# Reworking a Minibinder for a NADAR Family Protein

The target is a NADAR family protein from Pseudomonadota.

Target sequence: MNPEKFRKYYIDTSIVFWKTTEKWGELSNMASGFPLFINDYLIPSSEALYQACRFPDYPEIQKMVIGQSNAMYAKRVAQQNESYTRKDWYQYRILIMKWCLRLKLLQHWSVFSRILLATKDLPIVEFSKTDTFWGACPMGKDILIGENVLGRLLMEIRERIKSNSELAGFKTPNIPNFKLFNAPIQETILKNNKP

Starting binder: FRRFSSRGVYRGFDSLRARYRRFRREFRGSPEAVEAADQVYDRAKDQVRSYARDSDGDSEVYSRYISRWIRLAFRAFNRLERRFRRSQ

The predicted pose of the binder on its target:
């Protein structure tokens, strides 16, 4: 982790999200109101999908992770199985998270696109007490500091919605051994026309 | 008195259960299709039961939350149906 990648965010001029029950909670990876469907499995949250991607060689661990209806418990199961995490996780985790967030948008377009566009052009920041990679942590009274990679991914997706390019080129990322439930990732695309 | 009712949520879930039973009957000869259908139905059912158990009283938030689960579960059955009809 390189502290030179840290960014400063002023709380009173940013869209800050933390708890799923508070304003902007839908931006959280922990939001359980945005289930996903992929590889024939209904997955309770983008957090559960993200954490399951740690374990391409262990479908039983993946099933335990997505079997937790609460995203916090899904993360806890993944932490309890940390030693089974793919060796190249830190090389690919940003690409995997971006894919999870794009799936969340594509499968919940009307709701999630509206929420993202409601943030207008303001910075989007994940509040964290301890995680400066995905989010940003308090520094003094009115500043958050961190890489805020999750917030930056959300802002990137927001800008692609504005430019009408988010659906273009959606595909499974080029990641070695990218599997769910003992099968390669089946590409899932939202159709523009209704069924 | 004009609020989302638990009756509306239960009607949506009853429709999902009927869709699940119809799918399971049609594809009963395919263990893979049955397993996929069971997974989809059980995940949606667990969420509906979790909300009913929590009894937070906010029927509007509850209804929106469960409706997204029910809608995605219906889409999931549409996709499973297309896949397993094509494979058989």
């Amino acid at each position: 982790m390189n502290p030179e990648k840290f960014r400063k965010y002023y709380i009173d001029t940013s869209i800050v999200f933390w708890k799923t029950t508070e304003k902007w909670g839908e931006l959280s990876n922990m939001a359980s109101g945005f289930p996903l469907f992929i590889n024939d499995y209904l997955i309770p949250s983008s957090e559960a999908l993200y954490q399951a991607c740690r374990f391409p060689d262990y479908p039983e661990i993946q099933k335990m992770v997505i079997g937790q209806s609460n995203a916090m418990y899904a993360k806890r199961v993944a932490q309890q199985n940390e030693s089974y995490t793919r060796k190249d996780w830190y090389q690919y985790r940003i690409l995997i998270m971006k894919w999870c967030l794009r799936l969340k948008l594509l499968q919940h377009w009307s709701v999630f696109s509206r929420i993202l566009l409601a943030t207008k052009d303001l910075p989007i920041v994940e509040f964290s007490k301890t995680d400066t990679f995905w989010g940003a942590c308090p520094m003094g009274k009115d500043i958050l500091i961190g890489e805020n990679v999750l917030g930056r991914l959300l802002m990137e997706i927001r800008e692609r919605i504005k430019s009408n390019s988010e659906l273009a080129g959606f595909k499974t990322p080029n990641i070695p051994n990218f599997k769910l439930f003992n099968a390669p990732i089946q590409e899932t695309i939202l159709k523009n026309n209704k069924p | 008195f004009r609020r989302f009712s638990s009756r509306g949520v239960y009607r949506g879930f009853d429709s999902l259960r009927a869709r699940y039973r119809r799918f399971r009957r049609e594809f009963r000869g395919s263990p893979e299709a049955v397993e996929a259908a069971d997974q989809v139905y059980d995940r949606a059912k667990d969420q509906v039961r979790s909300y009913a158990r929590d009894s937070d009283g906010d029927s509007e938030v509850y209804s929106r939350y469960i409706s997204r689960w029910i809608r995605l579960a219906f889409r999931a059955f549409n996709r499973l149906e297309r896949r397993f009809r094509r494979s058989q």

Nothing here was measured: the structures and the effects on binding alike are the output of computational prediction.

## Arg43→Leu

After Arg43→Leu, does the binder hold the target more or less avidly? Less avidly, and by a wide margin, according to the prediction. The starting design remains the parent.

Arg43 sits on the binder's helix 2, resting against the target's Leu42. The variant has no reliably predicted pose, so leucine's contacts are unknown. Swapping a charged side chain for a greasy one might seem natural beside a leucine, but losing arginine's charge and polarity may cost more than the match gains.

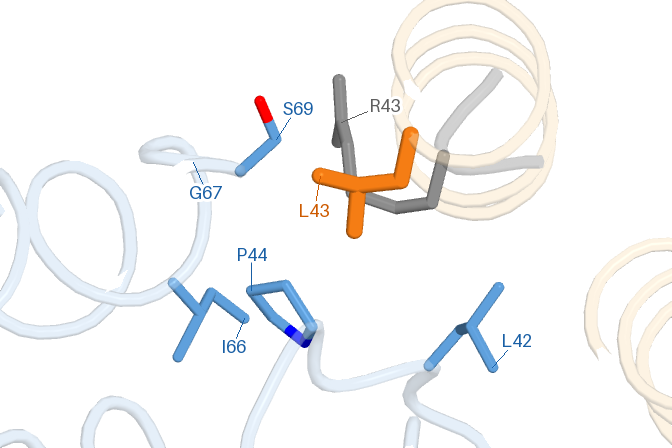
Binder mutation Arg43→Leu, with the old side chain in gray, the new one in orange and target residues Leu42, Pro44, Ile66, Gly67 and Ser69 in blue. Each close-up shows one of several predicted models, with close polar atoms joined by dashes; some don't hold up in repeat predictions, and the text doesn't count them.

## Gln47→Glu, Ala73→Ser and Leu80→Lys

Is the combined effect of Gln47→Glu, Ala73→Ser and Leu80→Lys on affinity positive, negative or null? Negative, and strongly so in the model. The parent is unchanged.

In the parent, Gln47 on helix 2 only brushes the target's Ser69, and Ala73 on helix 3 only brushes Leu42. Leu80, also on helix 3, does more, lying against the target's Phe37 and Asp40. No dependable pose emerges for the variant. Lysine could pair with Asp40 but is a poor partner for Phe37's nonpolar ring, which may be part of the problem. The three mutations can't be separated.

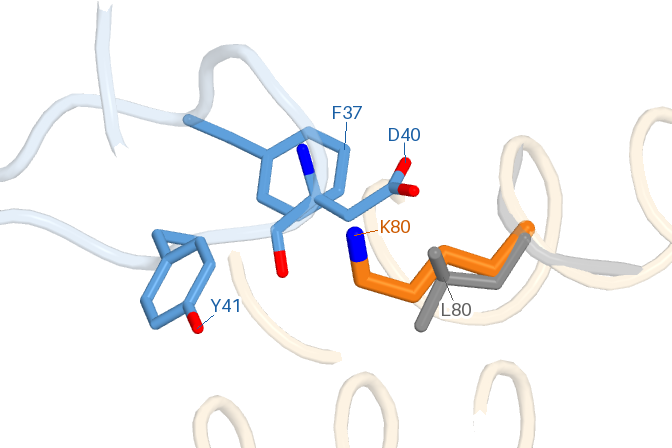
Binder mutation Leu80→Lys laid onto the earlier design's pose, near target residues Phe37, Asp40 and Tyr41.

## Gln39→Asn, Trp69→Met and Leu72→Asn

What binding outcome should we expect from Gln39→Asn, Trp69→Met and Leu72→Asn, relative to the parent? A severely impaired one, the prediction says. The parent stays.

All three positions are busy. On helix 2, Gln39 touches the target's Tyr41 and Leu42 and hydrogen-bonds to Leu42's backbone. On helix 3, Trp69 covers Pro35, Leu42 and Pro44 and hydrogen-bonds to Ser32's backbone, while Leu72 meets Pro35, Leu36, Phe37 and Leu42. The variant can't be placed with confidence. Putting polar asparagine where Leu72 faces a nonpolar patch is a plausible source of trouble, but the trial doesn't isolate it.

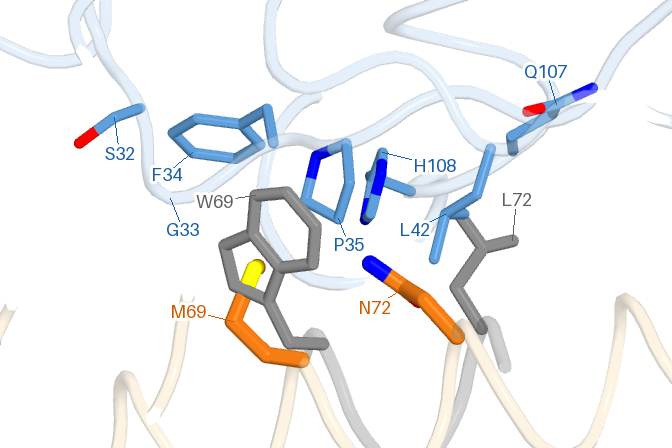
Binder mutations Trp69→Met and Leu72→Asn laid onto the earlier design's pose, near target residues Ser32, Gly33, Phe34, Pro35, Leu42, Gln107 and His108.

## Tyr65→Arg

Does Tyr65→Arg make this a better binder? No, a much worse one, as far as the model can tell. The parent keeps its tyrosine.

Tyr65, on helix 3, lies over the target's Ser32 and Gly33 and hydrogen-bonds to Ser32. With arginine there, the predicted pose is no longer trustworthy. This is a lone mutation, so the drop belongs to it. Arginine can still hydrogen-bond but has no aromatic ring, and that loss may be what matters on this small loop surface.

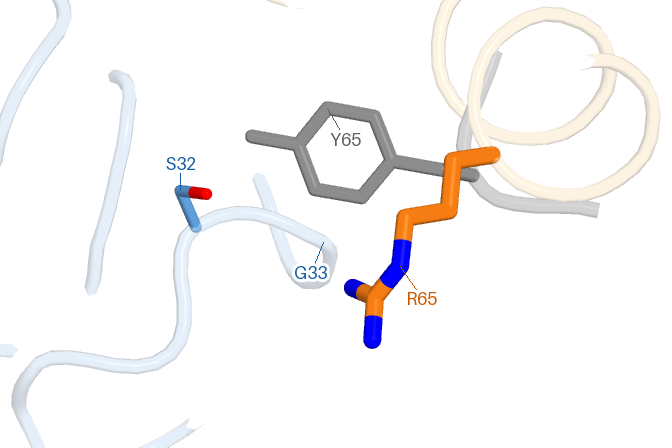
Binder mutation Tyr65→Arg laid onto the earlier design's pose, near target residues Ser32 and Gly33.

## Arg68→Asn

Real talk: is Arg68→Asn bad news for binding? No, it's good news: predicted binding rises by a large step. This variant becomes the new parent.

Arg68, on helix 3, hydrogen-bonds to the backbone of the target's Gly33. Asn68 keeps that bond and also settles against His108. Elsewhere on the binder, Tyr51 gains a hydrogen bond to Ser32, Arg64 a salt bridge with Glu26, and Arg71 a hydrogen bond to His108. A likely reading is that the shorter, uncharged side chain does the same polar job in less space, letting its neighbors engage.

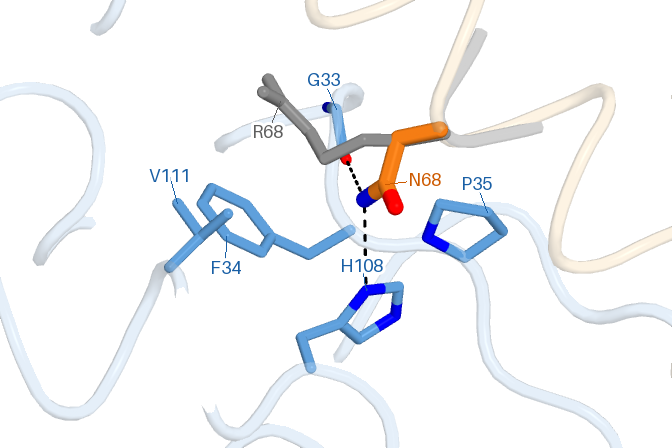
Binder mutation Arg68→Asn, near target residues Gly33, Phe34, Pro35, His108 and Val111.

## Arg64→Phe, Ala76→Glu and Arg79→Leu

Would Arg64→Phe, Ala76→Glu and Arg79→Leu together help or hurt the interaction with the target? Hurt, and badly, by the model's estimate. The Asn68 design remains the parent.

All three residues are on helix 3. Arg64 forms the salt bridge with the target's Glu26, Ala76 touches Phe37, and Arg79 lies along Phe37, Thr188 and Ile189. The variant's pose is too uncertain to read. Phenylalanine cannot pair with Glu26's charge, and glutamate brings a charge up to Phe37; either could contribute, but the trial can't say which does.

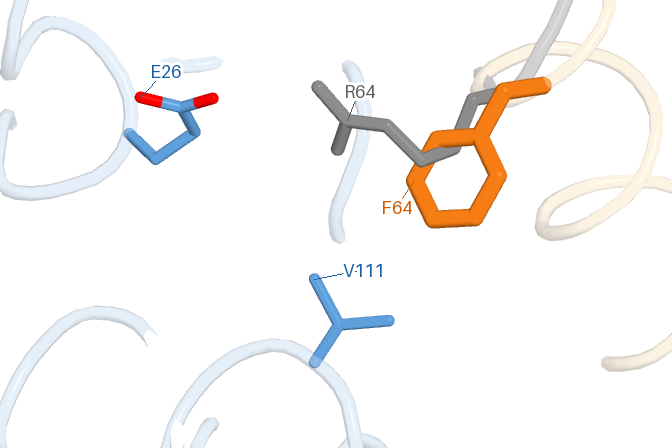
Binder mutation Arg64→Phe laid onto the earlier design's pose, near target residues Glu26 and Val111.

## Arg43→Val

After Arg43→Val, does the binder grip the target more or less avidly? Far less avidly, it is predicted. The parent holds on to Arg43.

In this parent, Arg43 touches the target's Leu42 and hydrogen-bonds to the backbone of Gly67. Valine cannot make that bond through its side chain, which may explain some of the fall. The variant's own contacts can't be read with any confidence. As with leucine earlier, a nonpolar replacement made alone fares poorly here.

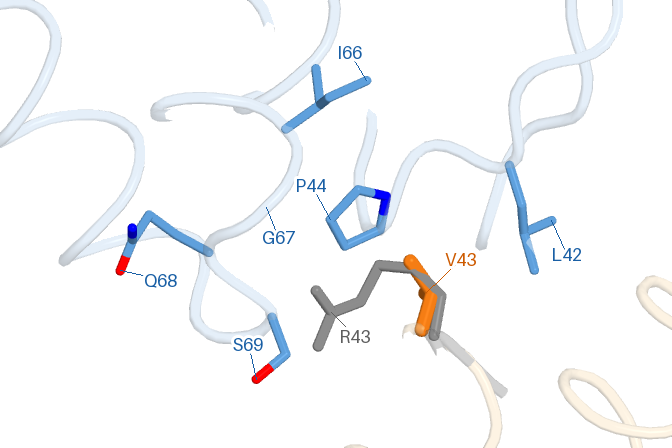
Binder mutation Arg43→Val, near target residues Leu42, Pro44, Ile66, Gly67, Gln68 and Ser69.

## Ala36→Ser, Gln39→Leu and Arg71→Ser

Is the effect of Ala36→Ser, Gln39→Leu and Arg71→Ser on affinity positive, negative or null? Negative in the prediction, though less drastically than in the variant before. The parent carries on.

Ser36, like Ala36, only grazes the target's Asp40. Leu39 still meets Tyr41 but loses contact with Leu42, along with the hydrogen bond to its backbone. Ser71 gives up arginine's hydrogen bonds to His108 and to Gln107's backbone. Arg43 and Arg75 pick up new backbone bonds, apparently not enough to compensate for the lost polar contacts.

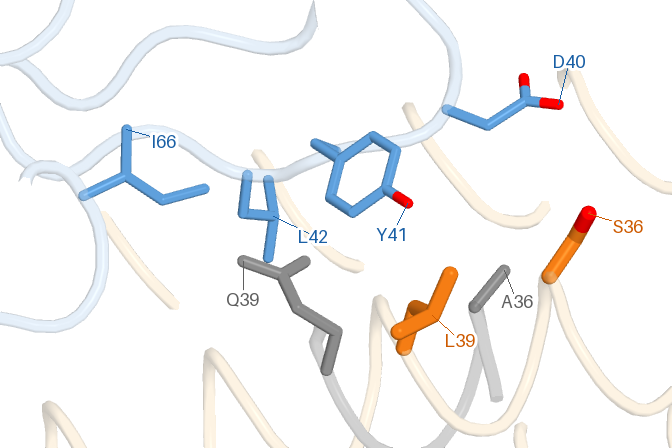
Binder mutations Gln39→Leu and Ala36→Ser, near target residues Asp40, Tyr41, Leu42 and Ile66.

## Ala36→Lys, Asp54→Glu and Arg79→His

How should Ala36→Lys, Asp54→Glu and Arg79→His compare with the parent? Likely improved, by a clear step. All three mutations carry forward in the new parent.

On helix 2, Lys36 now lies against the target's Asp40 and Tyr41 and hydrogen-bonds to Tyr41, where alanine barely reached. On helix 3, His79 keeps Phe37, drops Thr188 and Ile189, and gains a hydrogen bond to Asp40. Residue 54 has no steady contact either way. A positive side chain near Asp40 makes good electrostatic sense, but the gain belongs to the trio.

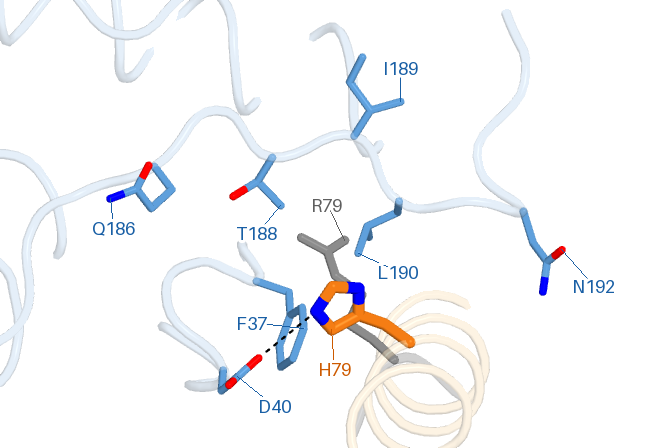
Binder mutation Arg79→His, near target residues Phe37, Asp40, Gln186, Thr188, Ile189, Leu190 and Asn192.

## Gln39→Phe, Asn68→Ser and Arg83→Lys

Do Gln39→Phe, Asn68→Ser and Arg83→Lys make this a better binder? No, a worse one, the model suggests. The parent stands.

Phe39 touches the target's Tyr41, Ile66 and Gly67 but loses Leu42 and the hydrogen bond to its backbone. Ser68 loses the bond to Gly33's backbone and hardly makes contact. Lys83, on helix 3, keeps arginine's salt bridge with Asp40. New salt bridges from Glu35 to Lys63 and from Lys36 to Asp40 don't rescue the variant, so the two missing backbone bonds are reasonable suspects.

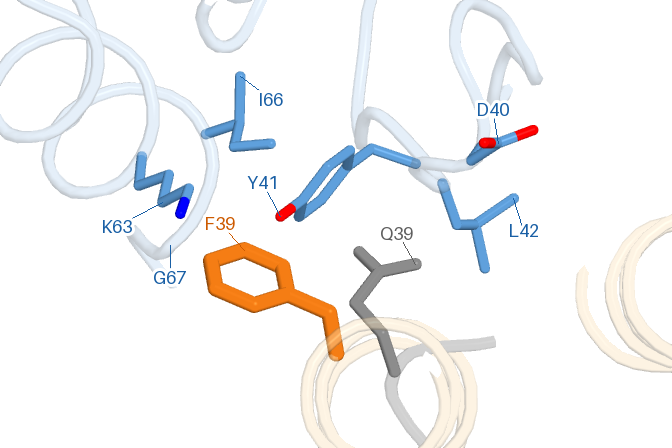
Binder mutation Gln39→Phe, near target residues Asp40, Tyr41, Leu42, Lys63, Ile66 and Gly67.

## Lys36→Arg, Val40→Lys and Arg43→Ile

Are Lys36→Arg, Val40→Lys and Arg43→Ile bad news for binding? Yes: predicted binding suffers heavily. None of the three is kept.

The contacts don't explain so large a drop. Arg36 repeats everything Lys36 did at the target's Asp40 and Tyr41. Lys40, on helix 2, touches Phe37 and Leu42 and hydrogen-bonds to Asp40's backbone, while Ile43 reaches Leu42 as well as Pro44. There are losses on helix 3, where Trp69 gives up its bond to Ser32's backbone and Leu72 its contacts with Gln107 and His108, but they seem modest beside the outcome.

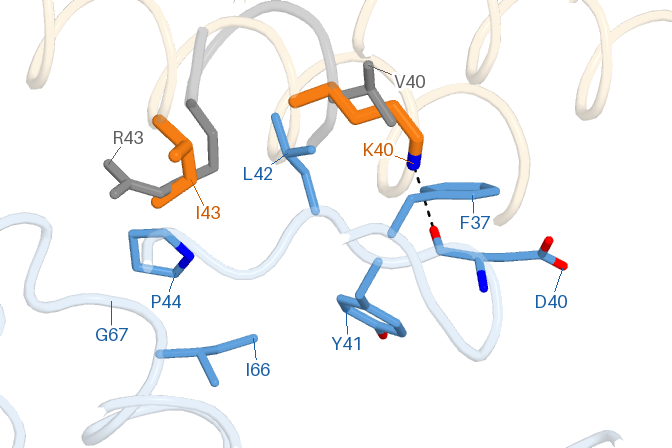
Binder mutations Arg43→Ile and Val40→Lys, near target residues Phe37, Asp40, Tyr41, Leu42, Pro44, Ile66 and Gly67.

## Arg43→Val, Ser55→Thr and Trp69→Met

Would Arg43→Val, Ser55→Thr and Trp69→Met help or hurt the interaction? Help, the prediction says, by a clear step. All three enter the new parent.

Val43 trades the target's Pro44 for Leu42, a sensible nonpolar pairing. Met69 keeps only Pro35 of tryptophan's contacts, and residue 55 touches nothing steadily. Meanwhile Asp46 gains a hydrogen bond to Ser69, and Gln47 one to Pro44's backbone. Since Arg43→Val failed alone in an earlier parent, its value appears to depend on its surroundings; which companion or earlier change matters is unresolved.

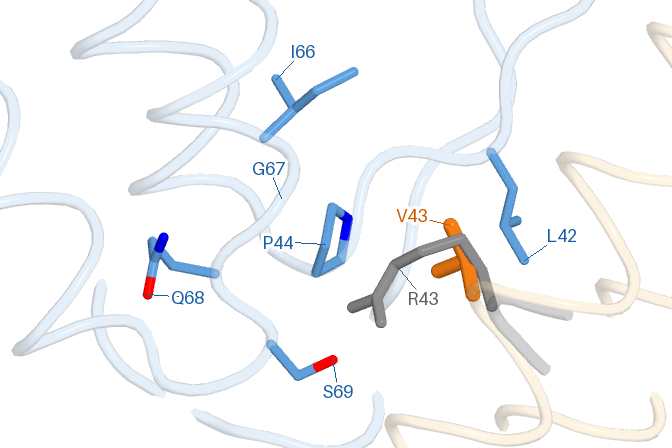
Binder mutation Arg43→Val, near target residues Leu42, Pro44, Ile66, Gly67, Gln68 and Ser69.

## Gln47→Glu, Asn78→Asp and Arg83→Lys

After Gln47→Glu, Asn78→Asp and Arg83→Lys, is the target bound more or less avidly? Much less avidly, by prediction. The parent is retained.

Glu47 loses glutamine's hydrogen bond to the backbone of the target's Pro44 and only skims Pro44 and Ser69. Asp46's bond to Ser69 goes too. Residue 78 has no steady contact before or after, and Lys83 preserves the salt bridge with Asp40. The clearest local loss is at position 47, where a negative charge replaces a neutral amide, though the trial doesn't prove that this drives the result.

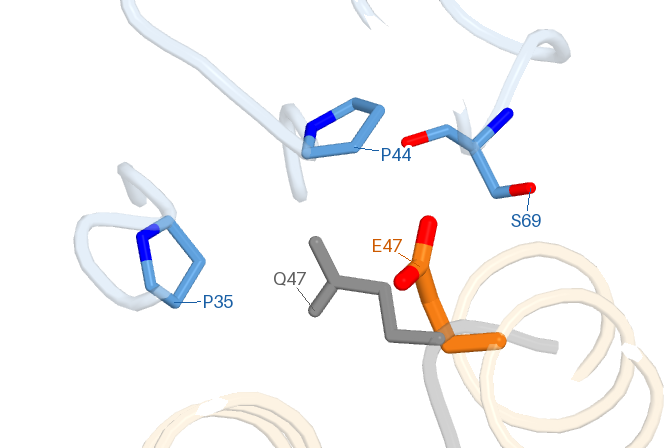
Binder mutation Gln47→Glu, near target residues Pro35, Pro44 and Ser69.

## Ala76→Ile

Is the effect of Ala76→Ile on affinity positive, negative or null? Negative, a plain step down in the model. Ala76 stays in the parent.

Ile76 keeps alanine's contact with the target's Phe37 and adds Leu42, so the local picture looks better, not worse. The losses lie elsewhere: Arg64's salt bridge with Glu26, Asp46's hydrogen bond to Ser69 and Tyr51's contact with Gly33. Perhaps the bulkier side chain disturbs how the rest of the binder settles.

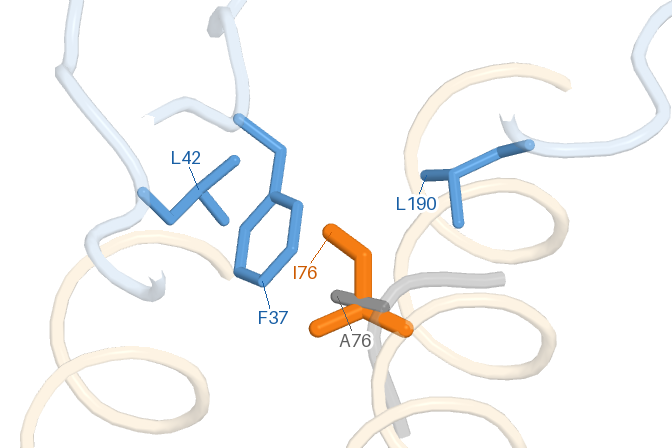
Binder mutation Ala76→Ile, near target residues Phe37, Leu42 and Leu190.

## Arg64→Asn, His79→Phe and Leu80→Met

What should we expect of Arg64→Asn, His79→Phe and Leu80→Met against the parent? Strongly impaired binding, on the model's reading. The parent is kept.

Asn64 loses the salt bridge with the target's Glu26 and touches nothing steadily. Phe79 keeps Phe37, Thr188 and Leu190 but loses the hydrogen bond to Asp40. Met80 matches leucine's contacts with Phe37 and Asp40. The lost polar partners are the likeliest explanation, with the blame unassigned between them.

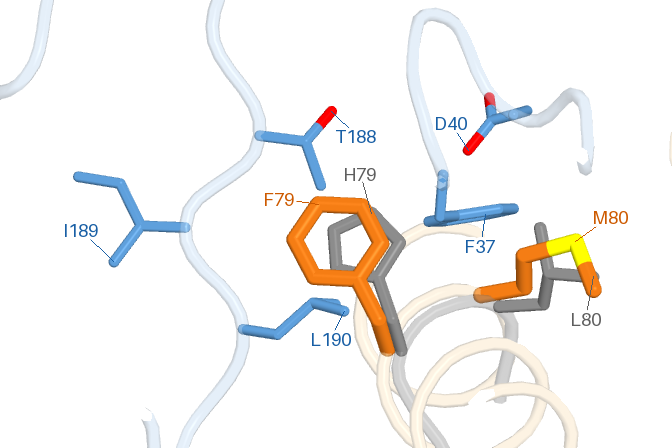
Binder mutations His79→Phe and Leu80→Met, near target residues Phe37, Asp40, Thr188, Ile189 and Leu190.

## The final design

The best design overall is the parent from the Arg43→Val, Ser55→Thr and Trp69→Met trial. It also carries Arg68→Asn, Ala36→Lys, Asp54→Glu and Arg79→His, and is predicted to bind far better than the start.

Final binder: FRRFSSRGVYRGFDSLRARYRRFRREFRGSPEAVEKADQVYDVAKDQVRSYARETDGDSEVYSRYISNMIRLAFRAFNHLERRFRRSQ

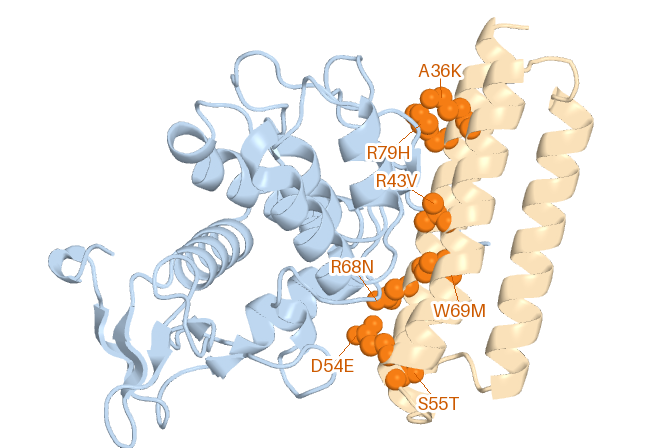
The whole final complex, with the target in pale blue, the binder in pale orange and the side chains that differ from the start as orange spheres.

## What this target wants from a binder

The predictions favor a nonpolar center with well-placed polar contacts around it. On helix 3, Leu72 and Leu80 cover the target's Phe37 and its neighbors, and trials that put asparagine or lysine there fared badly, though always in company. Position 76 favors small alanine: isoleucine alone lowered predicted binding despite an extra contact.

Around Asp40, positive or hydrogen-bonding side chains look right: Lys36, His79 and Arg83. Lysine at 83 kept the salt bridge, so its presence in two losing trios is not evidence against it. Arg64 suits Glu26, and both trios that removed it lost.

At the Ser32–Gly33 loop, the clearest lessons come from single mutations: keep Tyr65 aromatic, and prefer Asn68 to arginine. On helix 2, Gln39 and Gln47 hydrogen-bond to the backbones of Leu42 and Pro44. Every trio that replaced either one was predicted to do worse, so keeping both is prudent.

Position 43 calls for caution. Leucine and valine failed alone in earlier parents, and isoleucine failed in a trio, yet valine belongs to the final design. Test it in context. Above all, avoid trading a hydrogen bond or salt bridge for extra greasy contact, and don't assume that more contacts mean better predicted binding.